# Reshaping a helical minibinder against a Leptospira Gam-like protein

The starting design is a 66-residue, three-helix minibinder that lays its third helix across a mostly helical face of the Gam-like protein from Leptospira interrogans. All structures and rankings here come from computed predictions of the interface, with no affinity measured.

Target sequence: MFGNVDTVRERFALSEKQLDEISKINEKHKKEHLKWLQKISPIEIKLEGLLMEPNVDLVKIRKLLVEIGKYSAEIRINQISHRLAIEKVLTQDQKSKIKEQRPESKFPVNLFSPERIILPIQGILH

Starting binder: MNALELEKMNIPELVKLLDETEAKIEEEAKGNGTEEQYQRDVDLFFMIIGEGVKKILEKEAAEAAA

Backbone model:
């Protein structure tokens, strides 16, 4: 085993300028992520309370789940934006080391799987 | 895995997670996984890069101050 590389810089041969740019992108991503989590947390607490009532109010629960979904979408957008920003900083050679090449039809995905439809929203936040 | 959880990891842990995530992406690209899992693992991969870079800069700043 070659003990060549134990850091991200060495793995991808990042320049000092790339380190600075990626660090700024990382800080922006973390701040945005926390912002959206802070919007979701009180809604999750309210949802837990409604679920513990003897008469579960599905109308209110639906509204809360929709609101959580809205903020979860923002978290997902932030993750995608972060990836695209880092990709823009990297060279073609550096990007070739990431192994993200896929044939578009490679995944025969069943989008209507009950497990995927019923996935707990909390998994998105962890 | 989210950005706040990555922040708690040290550099060796981040490199290990990077290797594991890359291996998952490779299998998912072959069709051994869902499209959603693939996209999430790719996003995680880039989050690990970001946090790894931050840890490197923090380590260098601490060494320069000593």
């Amino acid at each position: 085993m070659f003990g060549n590389v134990d850091t991200v810089r060495e793995r991808f041969a990042l320049s000092e300028k790339q380190l600075d740019e990626i660090s700024k992108i990382n800080e922006k991503h973390k701040k945005e992520h926390l912002k959206w989590l802070q919007k979701i947390s009180p809604i999750e607490i309210k949802l837990e309370g409604l679920l513990m009532e003897p008469n579960v109010d599905l109308v209110k629960i639906r509204k809360l789940l929709v609101e959580i979904g809205k903020y979860s979408a923002e978290i997902r957008i932030n993750q995608i934006s972060h990836r695209l920003a880092i990709e823009k900083v990297l060279t073609q050679d550096q990007k070739s080391k990431i192994k993200e090449q896929r044939p578009e039809s490679k995944f025969p995905v069943n989008l209507f799987s009950p497990e995927r439809i019923i996935l707990p929203i909390q998994g998105i936040l962890h | 895995m989210n950005a706040l959880e990555l922040e708690k990891m040290n550099i060796p842990e981040l490199v290990k997670l990077l290797d594991e995530t890359e291996a998952k992406i490779e299998e998912e690209a072959k069709g051994n996984g869902t499209e959603e899992q693939y996209q999430r693992d790719v996003d995680l991969f880039f989050m690990i890069i970001g946090e790894g870079v931050k840890k490197i800069l923090e380590k260098e700043a601490a060494e320069a101050a000593a």

On helix 3, F45, F46, M47 and I49 form a hydrophobic centre against target F12, H29, H82, I86 and I98, while V53 and L57 cover target L19. Salt bridges surround this patch: D43 pairs with target R76 and R83, E7 and E51 with target K30, D19 and E22 with target R11, and E60 with target R9. Throughout, residues belong to the binder unless marked as the target's.

## Design 1: N2D/I11L

N2D/I11L ranks higher than the start, and both replacements carry forward. In the N-terminal loop, D2 still rests on target H33 and adds a hydrogen bond, which suits a carboxylate beside histidine. Nearby, A3 and L4 settle onto target H33 and L37. On helix 2, L11 gives up isoleucine's contact with target T7, so the better-seated N-terminus is the likelier explanation, although neither replacement is tested alone.

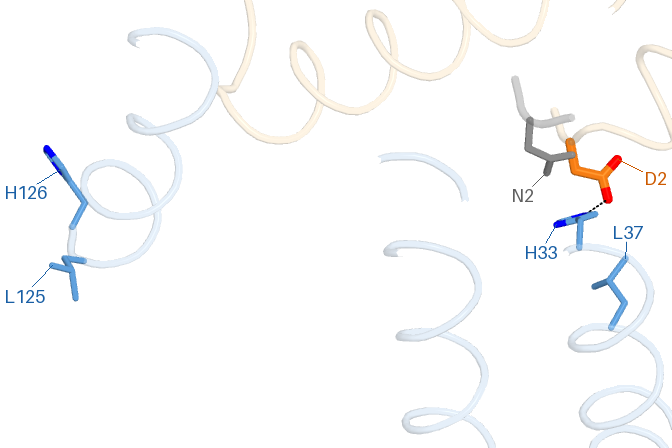
N2D near target H33 and L37, with the old side chain gray, the new one orange and target residues blue. Here and below, any dashes link polar atoms that lie close in one sampled model; the text goes by what most predictions agree on, which may be fewer bonds.

## Design 2: E7K/I49F

With E7K/I49F, the binder scores far below the best design so far. It cannot be placed reliably, leaving only the old contacts as clues. Lysine on helix 1 would put a positive charge where glutamate pairs with target K30, and phenylalanine may be too bulky for the space I49 fills beside target F12.

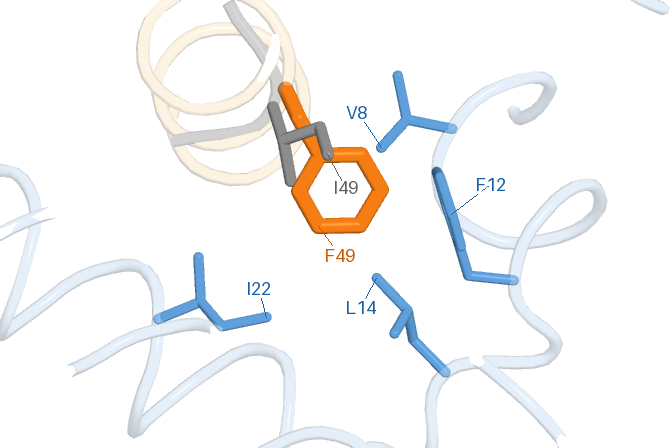
I49F laid onto the earlier pose, near target V8, F12, L14 and I22.

## Design 3: E35A/L57F

The modelled interface deteriorates with E35A/L57F. Alanine removes a salt bridge from the start of helix 3 to target R116, and E22 loses its bridge to target R102. Near the helix's other end, F57 keeps target L19 and also reaches target D20, but an acidic neighbour probably offers an aromatic ring little.

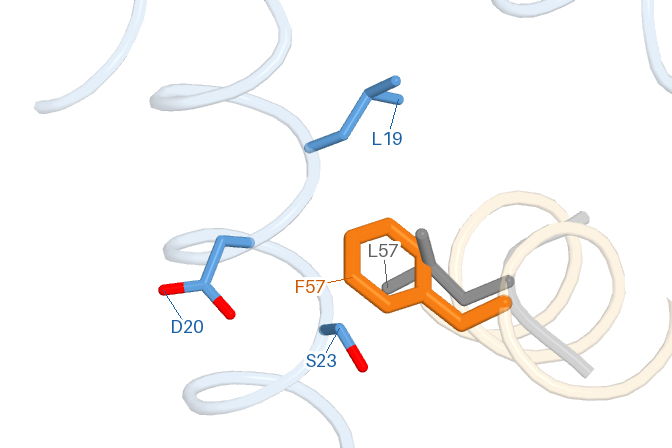
L57F beside target L19, D20 and S23.

## Design 4: L4F/F46P

L4F/F46P is expected to reduce affinity sharply, and no dependable binding arrangement emerges. F46 normally lies against target R83, I86, E87 and F112, with a backbone hydrogen bond to target H82. Proline would remove much of that surface and probably distort helix 3. The larger ring at position 4 may also fit poorly against target L37.

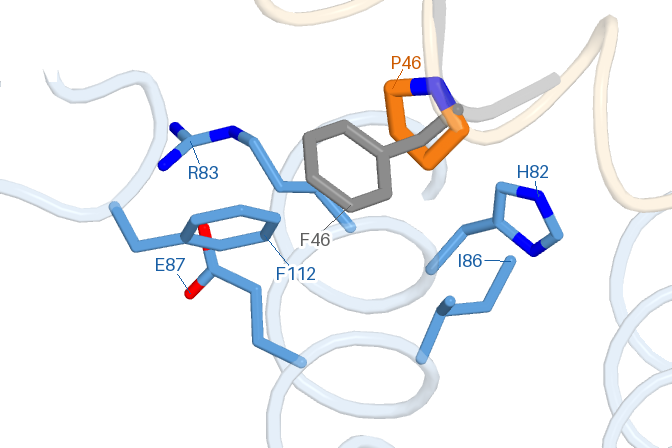
F46P laid onto the earlier pose, among target H82, R83, I86, E87 and F112.

## Design 5: E7T/L18V

E7T/L18V ranks far lower, with the binder's placement uncertain. Threonine cannot keep the salt bridge to target K30, and valine on helix 2 may fall short of target R11, which L18 touches. Both designs that remove E7 fare badly, suggesting that its charge matters, but each carries a second replacement.

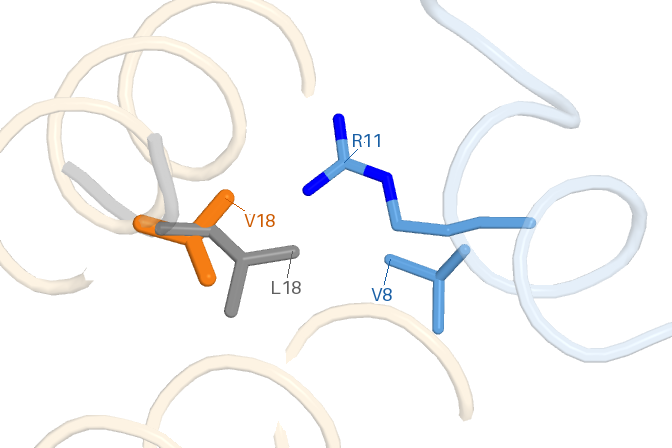
L18V on the earlier pose, near target V8 and R11.

## Design 6: D43T/I49V

The D43T/I49V design is expected to be a much weaker binder. Its contacts cannot be trusted, but neutral threonine would forfeit the salt bridges to target R76 and R83, and valine offers target F12 less surface. Position 49 may need a closely matched size, though neither the larger nor the smaller residue is tested alone.

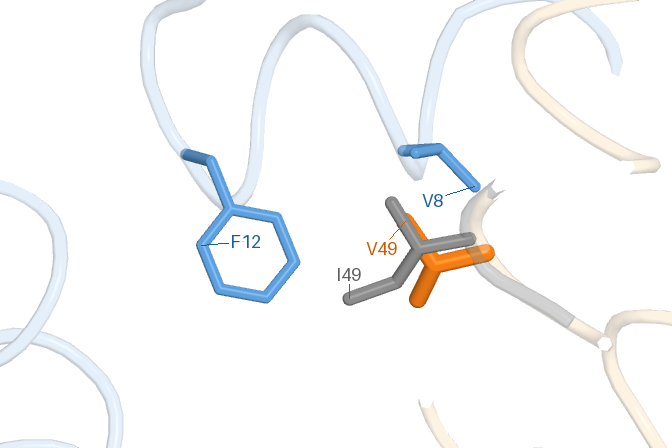
I49V on the earlier pose, beside target V8 and F12.

## Design 7: E22D/E60R

E22D/E60R scores about level with the best design so far and is not kept. On helix 2, the shorter D22 holds target R102 but lets go of target R11. Late in helix 3, R60 pairs with target E16 and sits close to the like-charged target R9, reversing glutamate's situation. One attraction and one repulsion remain there, which may explain the tie.

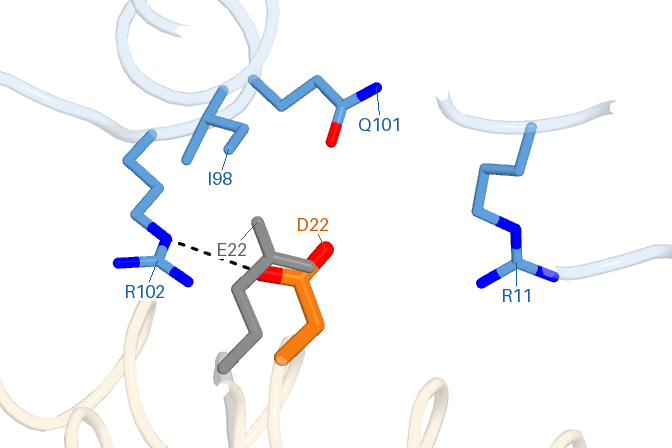
E22D among target R11, I98, Q101 and R102.

## Design 8: A23M/G50P

A23M/G50P scores far below the best design so far and yields no convincing complex. G50 sits in the middle of helix 3, just grazing target I22, N26 and I86, where proline could kink the main binding helix. A23 on helix 2 only brushes target R102, and methionine's share in the result is unknown.

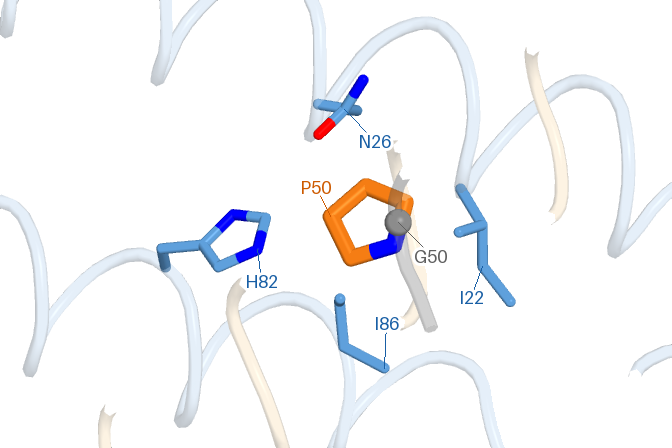
G50P on the earlier pose, facing target I22, N26, H82 and I86.

## Design 9: E26Q

The modelled interface improves with E26Q, which carries forward. This helix 2 position gives up its salt bridge to target R102 and only skims target Q101. Meanwhile, E22 trades its own bridge to target R102 for a hydrogen bond and packing with target Q101, and Y38 comes to rest on target R102. Removing the charge may let these neighbours settle more favorably, despite the loss of F46's backbone hydrogen bond.

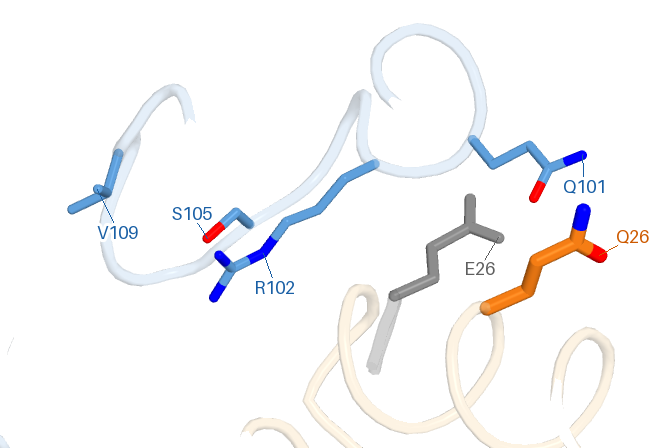
E26Q near target Q101, R102, S105 and V109.

## Design 10: E35D

E35D leaves the ranking essentially unchanged and is not adopted. The binder shifts, but neither acid holds a lasting contact with the target in this background, so side-chain length here appears to matter little.

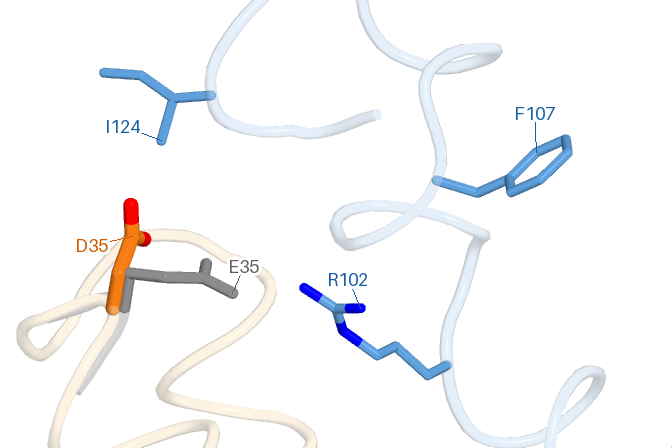
E35D with target R102, F107 and I124.

## Design 11: F46Y/E60W

A large drop in predicted affinity follows F46Y/E60W, and the binding mode is unresolved. Tyrosine adds a hydroxyl to a ring lying against target I86 and I98, where it may be crowded or lack a partner. Tryptophan cannot keep E60's salt bridge to target R9. Since an earlier design tolerates arginine at 60, position 46 is the stronger suspect, though tryptophan's bulk could also matter.

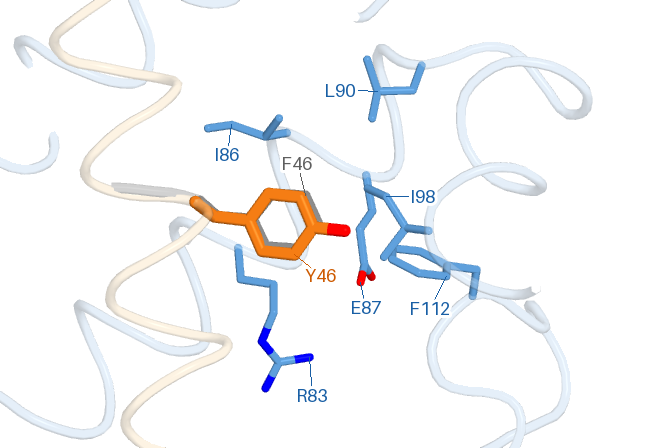
F46Y on the earlier pose, among target R83, I86, E87, L90 and I98.

## Design 12: V15R/E22L

V15R/E22L ranks much lower, and the model finds no reliable fit. Leucine would erase E22's salt bridge to target R11 and hydrogen bond to target Q101. Arginine at 15, also on helix 2, could in principle pair with valine's neighbour, target D6, but may bring unwelcome bulk and charge near target R11.

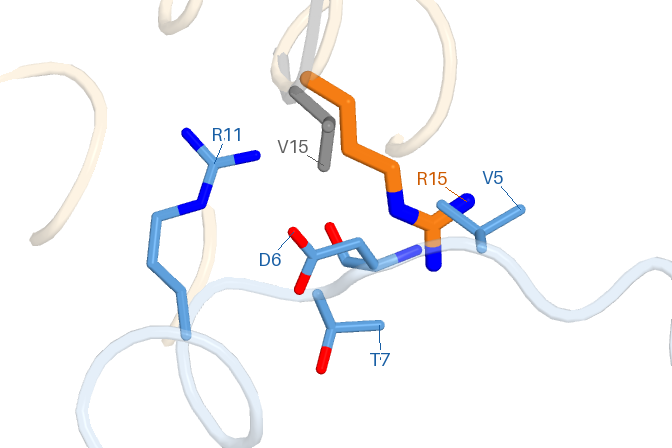
V15R on the earlier pose, near target V5, D6, T7 and R11.

## Design 13: R40W

R40W ranks about the same, so the best design so far stays. On helix 3, tryptophan removes a positive charge beside target R76 and leans on target Q79 instead. The binder shifts, separating E22 from target Q101 and I49 from target V8, so gains and losses may cancel.

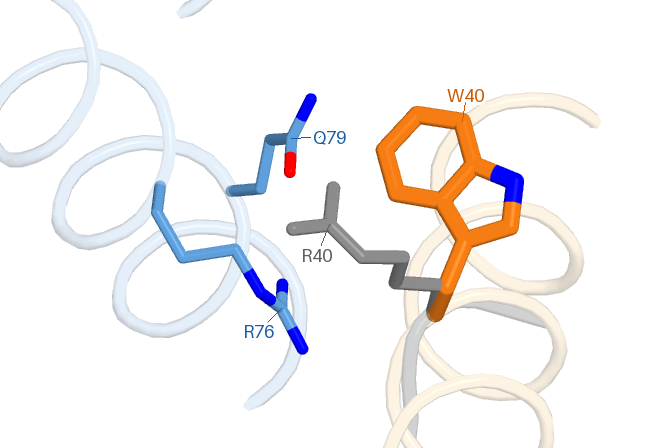
R40W near target R76 and Q79, with the old binder laid onto the new pose.

## Design 14: E36L/M47F

With E36L/M47F, the modelled interface deteriorates severely, leaving no trustworthy placement. Flexible M47 fits against target H29 and H82, where a rigid ring may not. E36, early in helix 3, has only a glancing contact with target H126, making it the less likely cause.

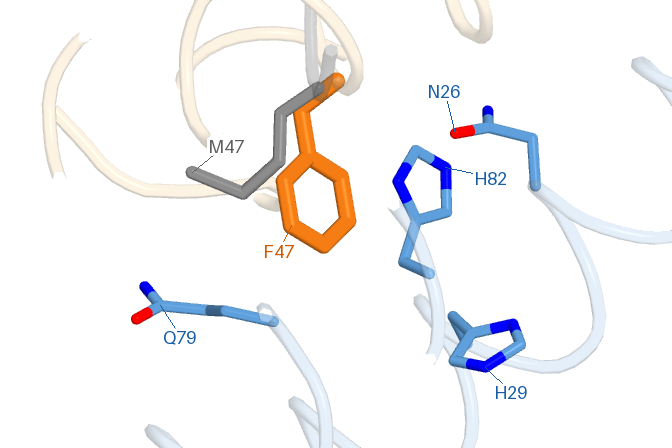
M47F among target N26, H29, Q79 and H82.

## Design 15: R40E/D43S

R40E/D43S scores below the best design so far. E40 removes the like-charge pairing with target R76 but finds no stable partner. S43 hydrogen-bonds to target R76 and still touches target Q79, yet loses aspartate's bridge to target R83. The binder shifts, gaining contacts with target L111 and R116 while A3 and L4 leave target H33 and L37, apparently a poor exchange.

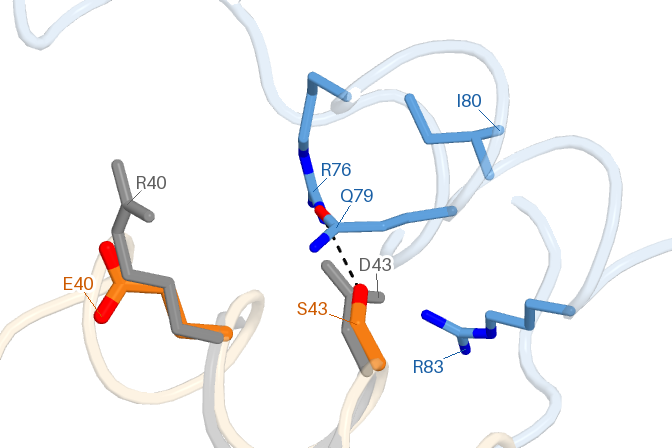
D43S and R40E near target R76, Q79, I80 and R83.

## Design 16: V15I/K54Q

V15I/K54Q is expected to enhance affinity, and both replacements are kept. The larger I15 touches target T7 as well as target D6. On helix 3, Q54 exchanges lysine's salt bridge to target E27 for hydrogen bonds to target N26 and K30, and a neutral amide plausibly suits that nearby positive charge. The binder also shifts, and either replacement could account for the gain.

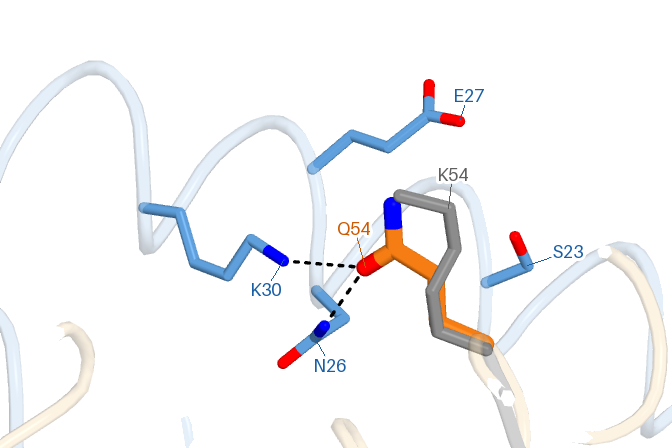
K54Q beside target S23, N26, E27 and K30.

## Design 17: I15V/I25H

The I15V/I25H design ranks lower. Valine keeps target T7 but loses target D6, while H25, further along helix 2, merely grazes target I98 where isoleucine has no regular partner. This fits a benefit from I15, but histidine could have its own cost, and E22 regains its bridge to target R11, so the contacts do not settle the cause.

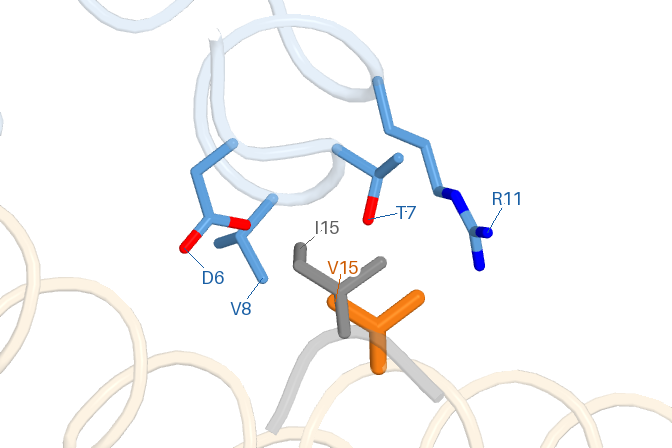
I15V near target D6, T7, V8 and R11.

## Design 18: L57T

L57T makes no real difference to the ranking and is left out. Threonine rests on target S23 instead of target L19, while A3 and V42 pick up target K30 and R83. This outer part of helix 3 seems able to accept a small polar residue.

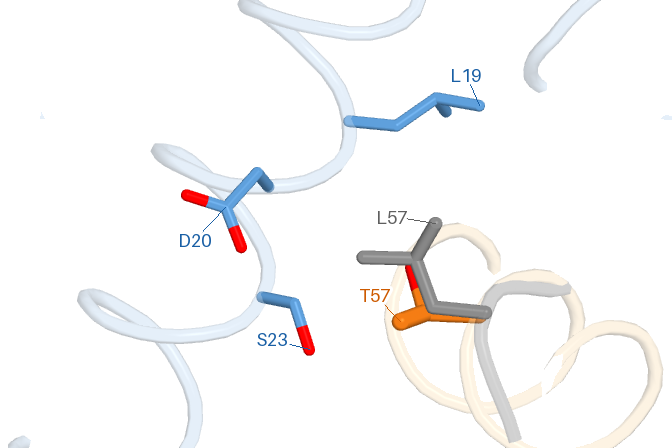
L57T beside target L19, D20 and S23.

## The final design and what the target wants

The overall best is design 16, which carries N2D/I11L/V15I/E26Q/K54Q. It ranks far higher than the start, and its interface is predicted with confidence.

Final binder: MDALELEKMNLPELIKLLDETEAKIQEEAKGNGTEEQYQRDVDLFFMIIGEGVQKILEKEAAEAAA

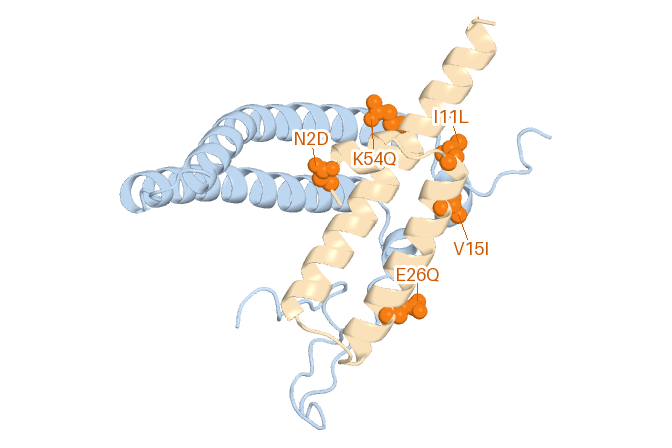
The final complex, with the target pale blue, the binder pale orange and side chains that differ from the start as orange spheres.

The predictions favor an unbroken helix 3 with its hydrophobic centre intact: F45 and I49 on target F12, F46 against target I86 and I98, and flexible M47 beside target H29 and H82. Around it, they favor acids facing basic residues, particularly D43 at target R76 and R83, E7 and E51 at target K30, and D19 at target R11. Support for these positions comes from paired replacements or, for D19, F45 and E51, from contacts alone.

The predicted gains lie around the rim, in designs with aspartate at 2 beside target H33, isoleucine at 15 over target D6 and T7, and neutral glutamine at 26 and 54. Only E26Q is shown to help by itself. Positions 35, 40, 57 and 60 tolerate some changes. The predictions argue against designs that put proline in helix 3, reshape the side chains at 46, 47 or 49, or remove the acids at 7 and 43.